Side-chain replacements in a minibinder against a PadR family protein

The starting design was a 63-residue minibinder that laid two helices against its target, a transcription regulator PadR N-terminal domain-containing protein from Gemmatimonadota. All structures and binding effects described here were computed, and none was measured.

Target sequence: MPRSLGVTSLRILGAIRDGVAYGLDIVAHTGMPSGTVYPTLGRLKRSGLVRAHWEDQRVAEREGRPRRRYYELTPDGSAALSEGVARFRSLAADLAPETGSR

Starting binder sequence: HNSEHEIRKMIKYWTDEAKESLAAGKPKDAYDVMKKALETAKGTKFHKGVKAIMDKYRKLAEQ

Predicted structure:
């Protein structure tokens, strides 16, 4: 069990929240290595923070490719993302007092 | 631009997912997962071993 969610996990959860649900799309969206993204997805799924499901077979057949595995946040995943974002906002406020142009 | 190290980690992810699917009594899903692993292994030294696992799971799914 992860002791706490790090930046890697939160970035992946955020991508999934935003509709970036396929592993290679997450890699492209986050810019993180695939060897980081995929093991992290596995840990998040085992922790109950994401759920995986298969693409509709008819879509994959029409596209001429194997079915894709998509991810979505569970309720626990959404809560963990919200908590993690709040934690980072609090830390950022403590460390960078008034460069809030970001 | 996947390195051998990254490819190994991706293959491990897929094979772990396939094992989970098989343990859940879903051999057709395990086979589909191993097809992703095989695509990941394409053109690498891992291809032969991944194909053997995929073929094993294909037979299980055909039952």
């Amino acid at each position: 069990m992860p002791r706490s969610l790090g930046v890697t996990s939160l970035r992946i959860l955020g991508a999934i929240r935003d509709g970036v649900a396929y592993g290679l799309d997450i890699v492209a969206h986050t810019g993180m290595p695939s060897g980081t993204v995929y093991p992290t997805l596995g840990r998040l799924k085992r922790s109950g923070l994401v759920r995986a499901h298969w693409e509709d077979q008819r879509v994959a057949e029409r596209e001429g490719r194997p079915r894709r595995r998509y991810y979505e946040l569970t309720p626990d995943g959404s809560a963990a993302l919200s908590e993690g974002v709040a934690r980072f906002r609090s830390l950022a406020a403590d460390l960078a007092p008034e460069t809030g142009s970001r | 631009h996947n390195s051998e190290h990254e490819i190994r980690k991706m293959i491990k992810y897929w094979t772990d997912e396939a094992k989970e699917s098989l343990a859940a009594g879903k051999p057709k899903d395990a086979y589909d997962v191993m097809k992703k692993a095989l695509e990941t292994a394409k053109g690498t030294k891992f291809h032969k071993g991944v194909k053997a696992i995929m073929d094993k799971y294909r037979k299980l799914a055909e039952q």

Along the binder's first helix, E6, K9, M10, Y13 and W14 covered the target helix that carries S34, G35, Y38 and G42. Farther along, binder E17 formed salt bridges with target K45 and R69, and binder E20 also paired with that lysine. The second helix gathered D29, D32 and V33 around target W54. Each variant was compared with the reference, meaning the best design up to that point.

The first variant combined V33D and E39Y in the second helix and gave a large predicted gain. Binder V33 had rested against target W54, whereas the aspartate formed a salt bridge with target R69. Binder E39 had lacked a steady partner, but the tyrosine lay against target P66, a common pairing of an aromatic ring with proline. Binder K9 also picked up target P39, and binder W14 and K36 reached target W54. Neither replacement could be credited alone, and both passed into the new reference.

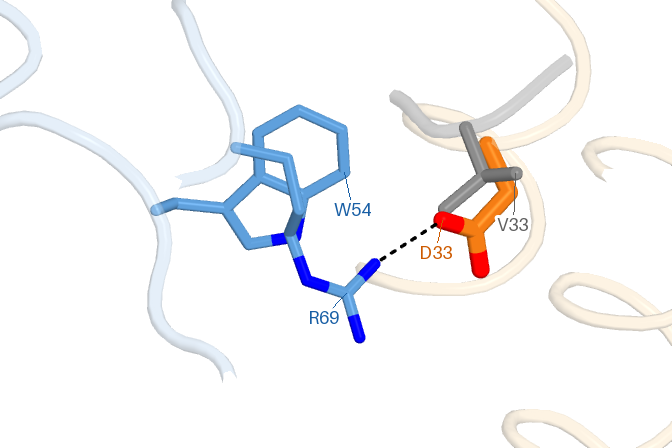
V33D beside target W54 and R69, with the old side chain in gray, the new one in orange and target residues in blue. Throughout, dashed lines are the polar contacts of just the one model drawn; some don't hold up in repeat predictions, and the text doesn't count them.

E20D, in the first helix, left predicted binding about the same. Aspartate keeps the charge of glutamate but is one methylene shorter, and it gave up the salt bridge to target K45 without finding another partner. That bridge probably added little, perhaps because binder E17 already engaged the same lysine. The reference kept E20.

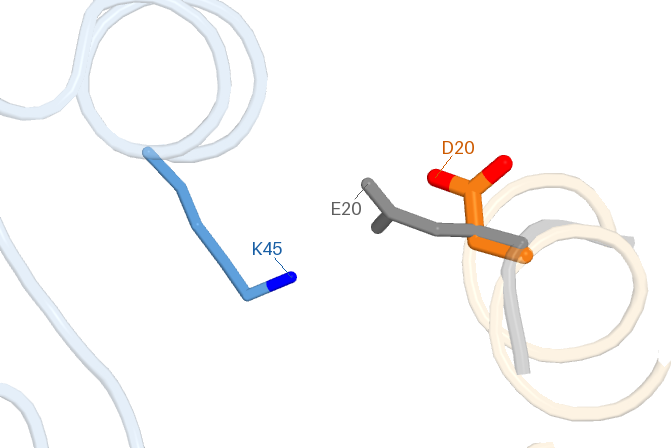
E20D shown with target K45.

The pair E6I and Y13V was strongly disfavored by the calculation. In the reference, binder E6 touched target P33 and hydrogen-bonded to the backbone of G35, while binder Y13 lay against target Y38 and G42 and hydrogen-bonded to Y71. Neither new side chain can form a hydrogen bond, and valine is much smaller than tyrosine. The variant could not be placed reliably on the target, so its contacts and the share of each replacement remained unknown.

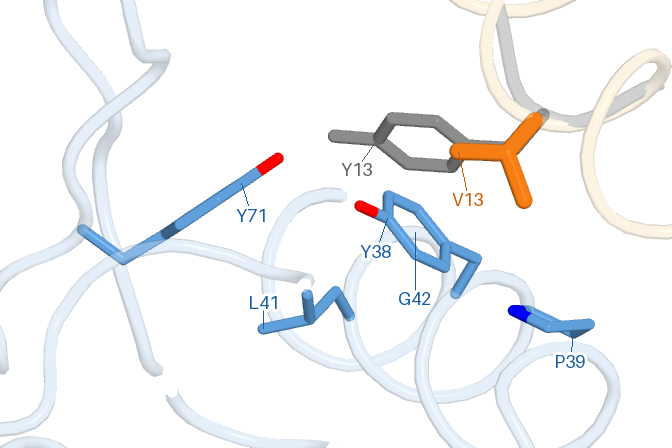
Y13V, overlaid on the reference pose, among target Y38, P39, L41, G42 and Y71.

Y13Q together with D32N produced a large predicted loss, again without a dependable binding geometry. Glutamine can form hydrogen bonds but lacks the ring that binder Y13 set against target Y38 and G42. Asparagine removed the charge with which binder D32, lying beside target W54, had paired with target R67. This variant alone could not distinguish the two effects.

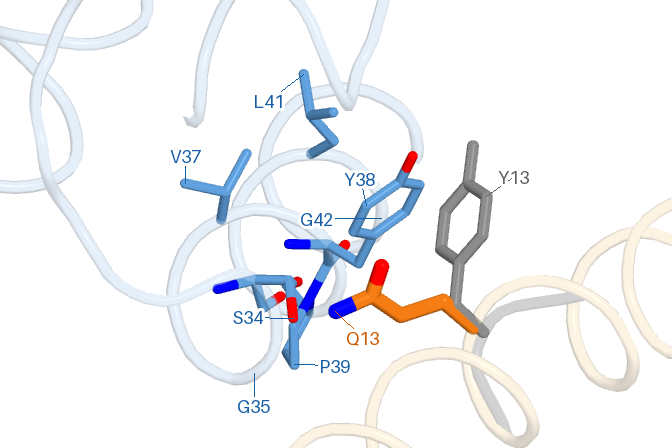
Y13Q, overlaid on the reference pose, near target G35, Y38, P39 and G42.

On its own, E6L was computed to be highly unfavorable. The position of the binder became uncertain, so no contacts could be assigned to the leucine. The glutamate had hydrogen-bonded to the backbone of target G35, near the start of a helix, where exposed amide groups often welcome an acidic side chain. A hydrocarbon would leave that preference unmet, which may also have counted against E6I.

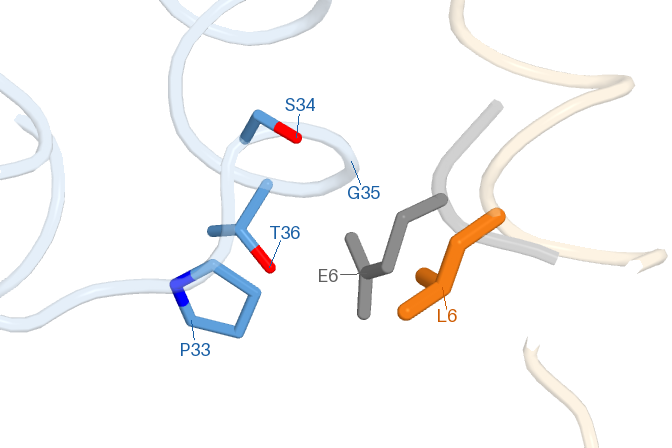
E6L next to target P33, S34, G35 and T36.

K36M, in the second helix, was predicted to impair binding. Methionine preserved the lysine's packing against target W54 but could not reproduce its hydrogen bond to the backbone of target R67. A hydrogen bond gained between binder N2 and target S34 did not make up the difference. The polar tip of the lysine therefore seemed useful beside this target loop.

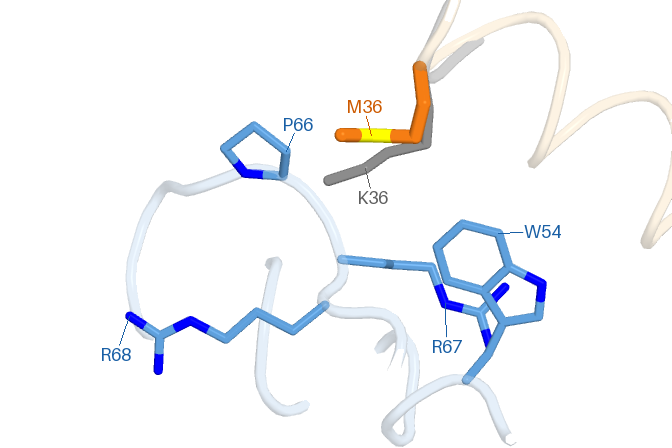
K36M with target W54, P66, R67 and R68.

The calculation was essentially indifferent to D32V. Valine stayed against target W54, as the aspartate had, while the salt bridge to target R67 disappeared. Charge pairs at a protein surface often yield little net benefit because water solvates the separate charges well, and that may have been true here. The reference retained D32.

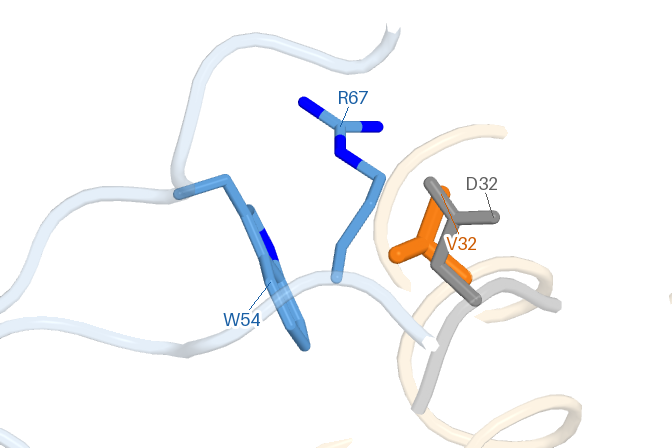
D32V alongside target W54 and R67.

Combining E6T with D33Y led to a large predicted loss. Threonine only grazed target S34 and lacked the glutamate's hydrogen bond to the G35 backbone. The tyrosine packed against target W54 and R69 and hydrogen-bonded to the arginine, replacing the salt bridge of binder D33. Nearby, binder W14 lost target W54, and binder E17 lost its bridge to target R69. The bulky ring may have disturbed its neighbors, although the change at position 6 could also account for the result.

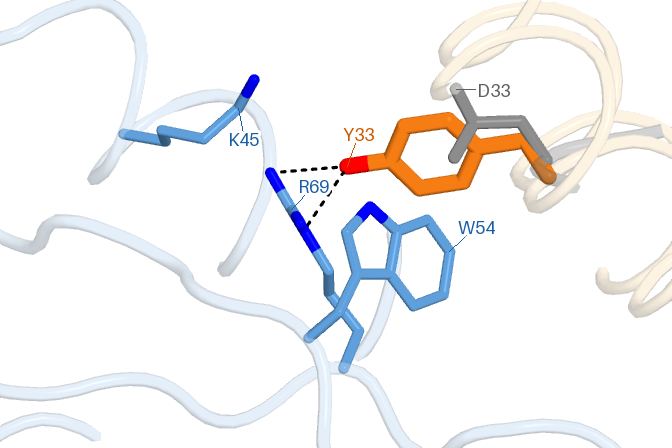
D33Y among target K45, W54 and R69.

The single replacement Y13L was strongly disfavored by the calculation, and no trustworthy arrangement of the complex emerged. Leucine is hydrophobic, but it offers neither a flat ring for target Y38 and G42 nor a hydroxyl for target Y71. Glycine leaves an open patch on a helix that an aromatic ring can cover closely. Taken with the valine and glutamine variants, this suggested that binder position 13 needed the shape of tyrosine, its hydrogen bond, or both.

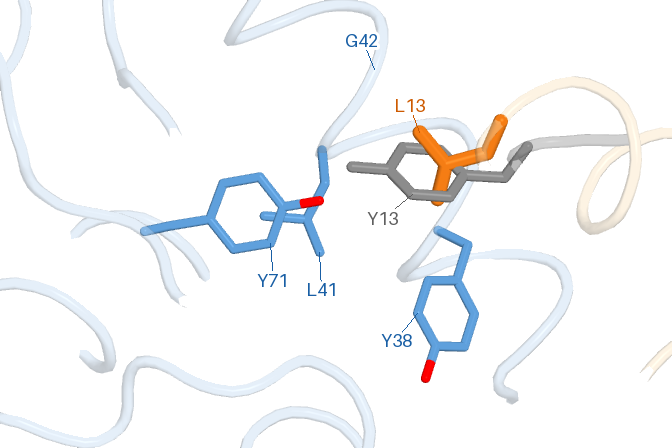
Y13L with target Y38, L41, G42 and Y71.

K9N, one turn earlier in the first helix, was predicted to impair binding severely. Asparagine touched target G35 and P39 just as lysine had, so the contacts did not explain the loss. The length or charge of lysine may have mattered, as may the lower tendency of asparagine to form a helix.

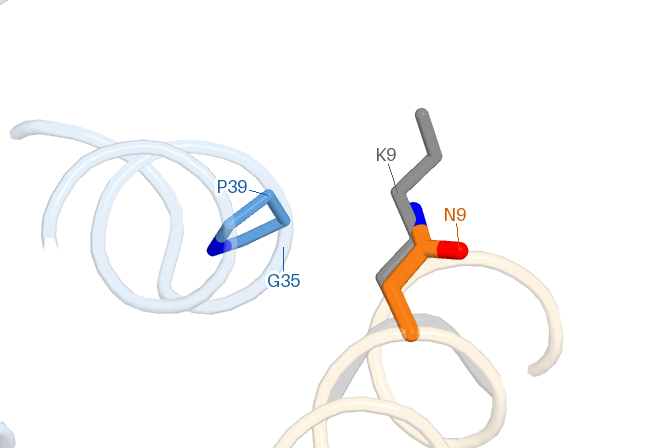
K9N beside target G35 and P39.

W14D was computed to be unfavorable. The binder tryptophan had spanned target Y38 in the helix and W54 and R69 in the strands, whereas aspartate made no lasting contact, even with that arginine nearby. Binder S21 and D29 gained contacts with target R69 and W54, respectively, but binder K9 lost target P39 and binder K36 lost its backbone hydrogen bond. A broad ring apparently joined these parts of the site in a way that a small acid could not.

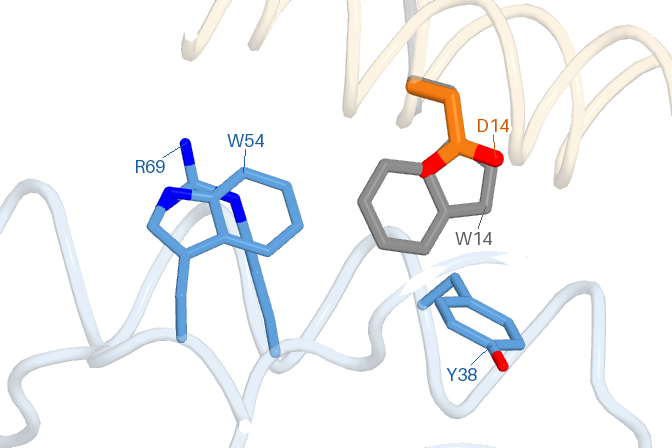
W14D amid target Y38, W54 and R69.

E6D brought a predicted gain. Aspartate kept the hydrogen bond to the backbone of target G35 and packed against that glycine instead of target P33, while binder N2 gained a hydrogen bond to target S34. The shorter side chain probably held the carboxylate at the start of the target helix with less flexibility to lose. This reading also fitted the isoleucine, leucine and threonine variants, all of which lacked the acid. D6 entered the reference.

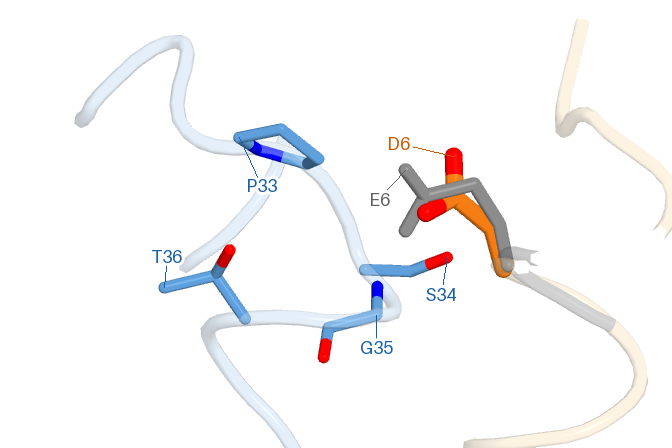
E6D near target P33, S34, G35 and T36.

N2F, in the loop before the first helix, was favored by the calculation. The asparagine's hydrogen bond to target S34 gave way to packing of the phenyl ring against target L24 and S34. Covering the leucine extended the nonpolar interface, which was probably worth more than a hydrogen bond at its edge. F2 was carried forward.

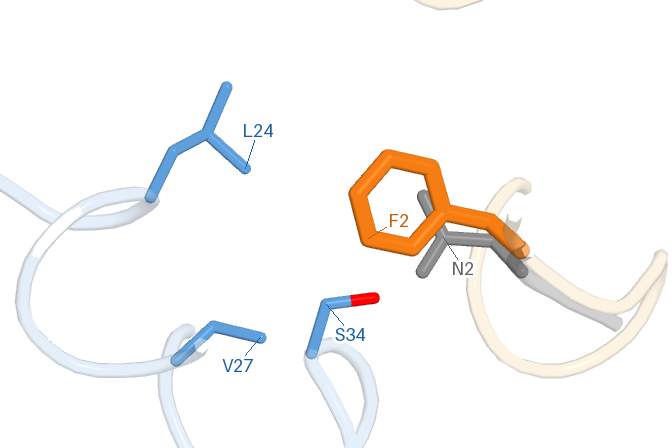
N2F with target L24, V27 and S34.

A variant carrying K9H and K36L was predicted to impair binding. Histidine retained the contacts with target G35 and P39. Leucine touched target W54 and P66 but, like methionine before it, gave up the hydrogen bond to the R67 backbone. Around target W54, binder D29 and D33 gained contacts and binder W14 lost one. The missing hydrogen bond was a plausible cause, but a cost from K9H could not be excluded.

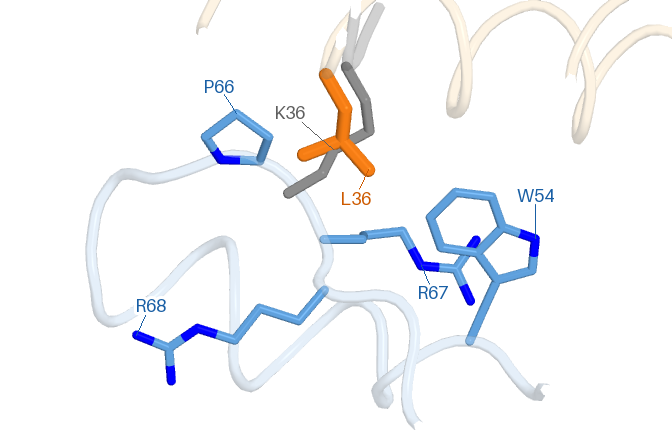
K36L beside target W54, P66, R67 and R68.

For E17I, the predicted loss was large. From the first helix, the glutamate had bridged both target K45 and R69, whereas isoleucine merely leaned against the lysine. A new salt bridge between binder E20 and target R46 did not compensate. Unlike the acids at binder positions 20 and 32, this one served two positive groups at once, which may explain its greater importance.

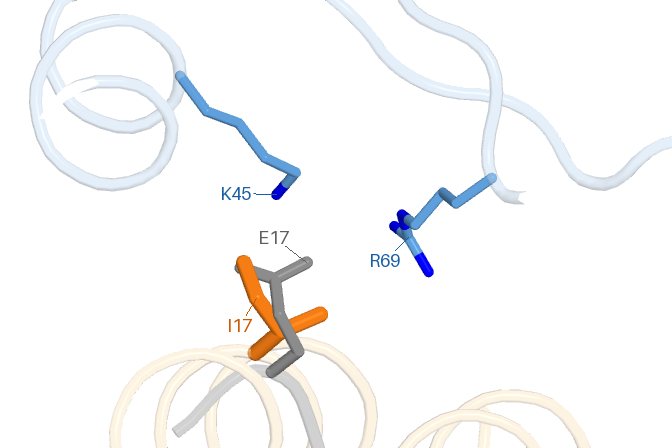
E17I shown with target K45 and R69.

K36N was predicted to improve binding. Asparagine gave up the lysine's packing against target W54 but kept the hydrogen bond to the backbone of target R67. Binder D29 and D33 gained contacts with target W54 and binder K35 reached target P66, while binder Y13 lost a contact with target L41. Since methionine and leucine had kept the packing and lost the bond, hydrogen bonding appeared to be the more valuable role at this position. N36 became part of the reference.

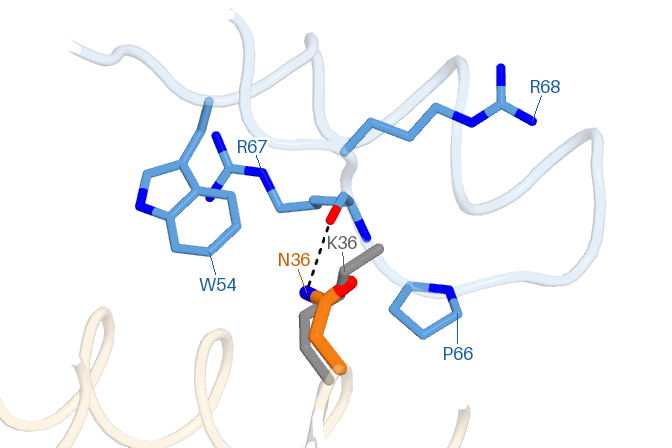
K36N near target W54, P66, R67 and R68.

The calculation disfavored E17H. Histidine maintained the glutamate's packing against target R69 but formed neither of its salt bridges. The bridges from binder E20 to target K45 and from binder D33 to target R69 also vanished, and some packing shifted along the second helix. As with isoleucine, a largely uncharged side chain seemed a poor match for this basic patch.

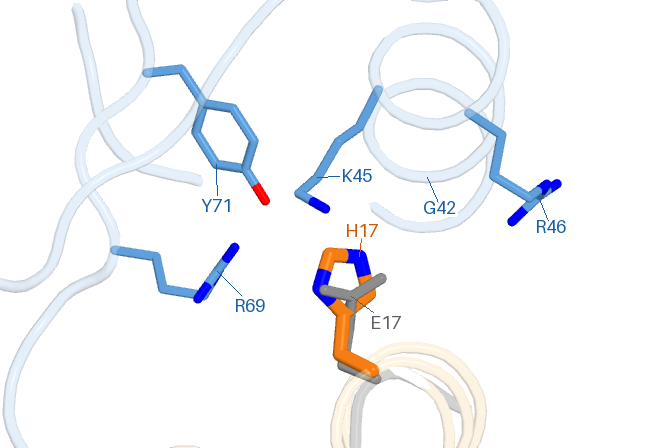
E17H among target G42, K45, R46, R69 and Y71.

Together, D32N and D33A were computed to be roughly neutral. Both new side chains still touched target W54, although the salt bridges to target R67 and R69 were gone. The two charges thus appeared dispensable in this background. In hindsight, this pointed to Y13Q as the likelier cause of the loss when it accompanied D32N, and hinted that E39Y mattered in the first variant, though neither was tested alone. The reference was unchanged.

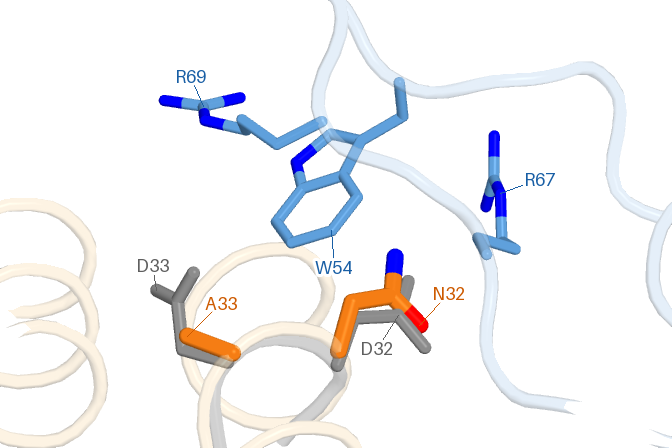
D32N and D33A with target W54, R67 and R69.

M10N, in the first helix, was computed to be strongly unfavorable. Methionine had packed against target S34 and Y38, and asparagine still touched the tyrosine while hydrogen-bonding to the serine. However, binder F2, W14 and K35 lost their respective contacts with target L24, W54 and P66. The longer nonpolar side chain probably helped seat the whole binder, a role that an added hydrogen bond could not fill.

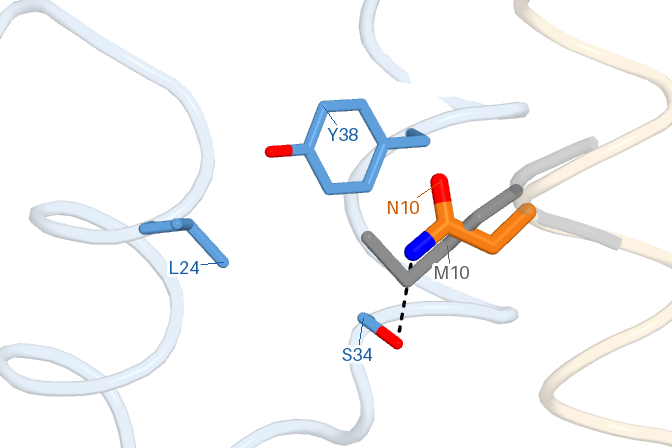
M10N beside target L24, S34 and Y38.

The best design overall carried N2F, E6D, V33D, K36N and E39Y. Its interface was modelled with confidence, and its predicted binding was far better than that of the starting design.

Final binder sequence: HFSEHDIRKMIKYWTDEAKESLAAGKPKDAYDDMKNALYTAKGTKFHKGVKAIMDKYRKLAEQ

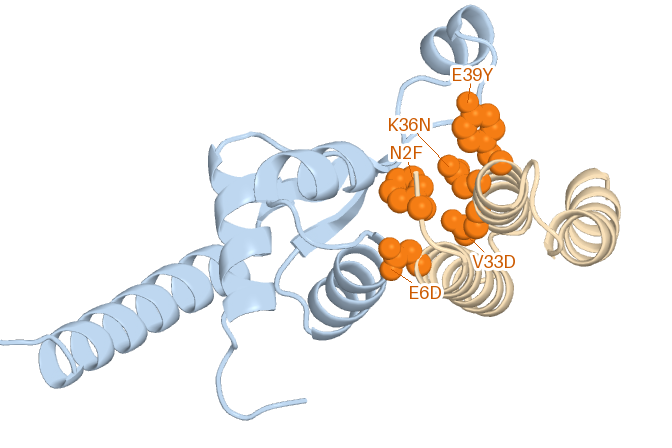
The final complex, with the target in pale blue, the binder in pale orange and the side chains that differ from the start as orange spheres.

Against this target, the predictions favored a first helix with a short acid at binder position 6 for the target G35 backbone, lysine at 9, and methionine at 10 against target S34 and Y38. They also favored binder Y13 over target Y38 and G42, binder W14 between the target helix and strands, and binder E17 between target K45 and R69. Around this core, they preferred phenylalanine at binder position 2 for target L24, a compact hydrogen-bonding side chain at 36 for the target R67 backbone and, less certainly, tyrosine at 39 against target R65 and P66.

Binder positions 20, 32 and 33 tolerated the loss of their salt bridges, although a bulky ring at 33 remained suspect. The predictions argued against nonpolar side chains at binder positions 6 and 36, asparagine at 9 or 10, removal of the aromatic rings at 13 and 14, and loss of the negative charge at 17.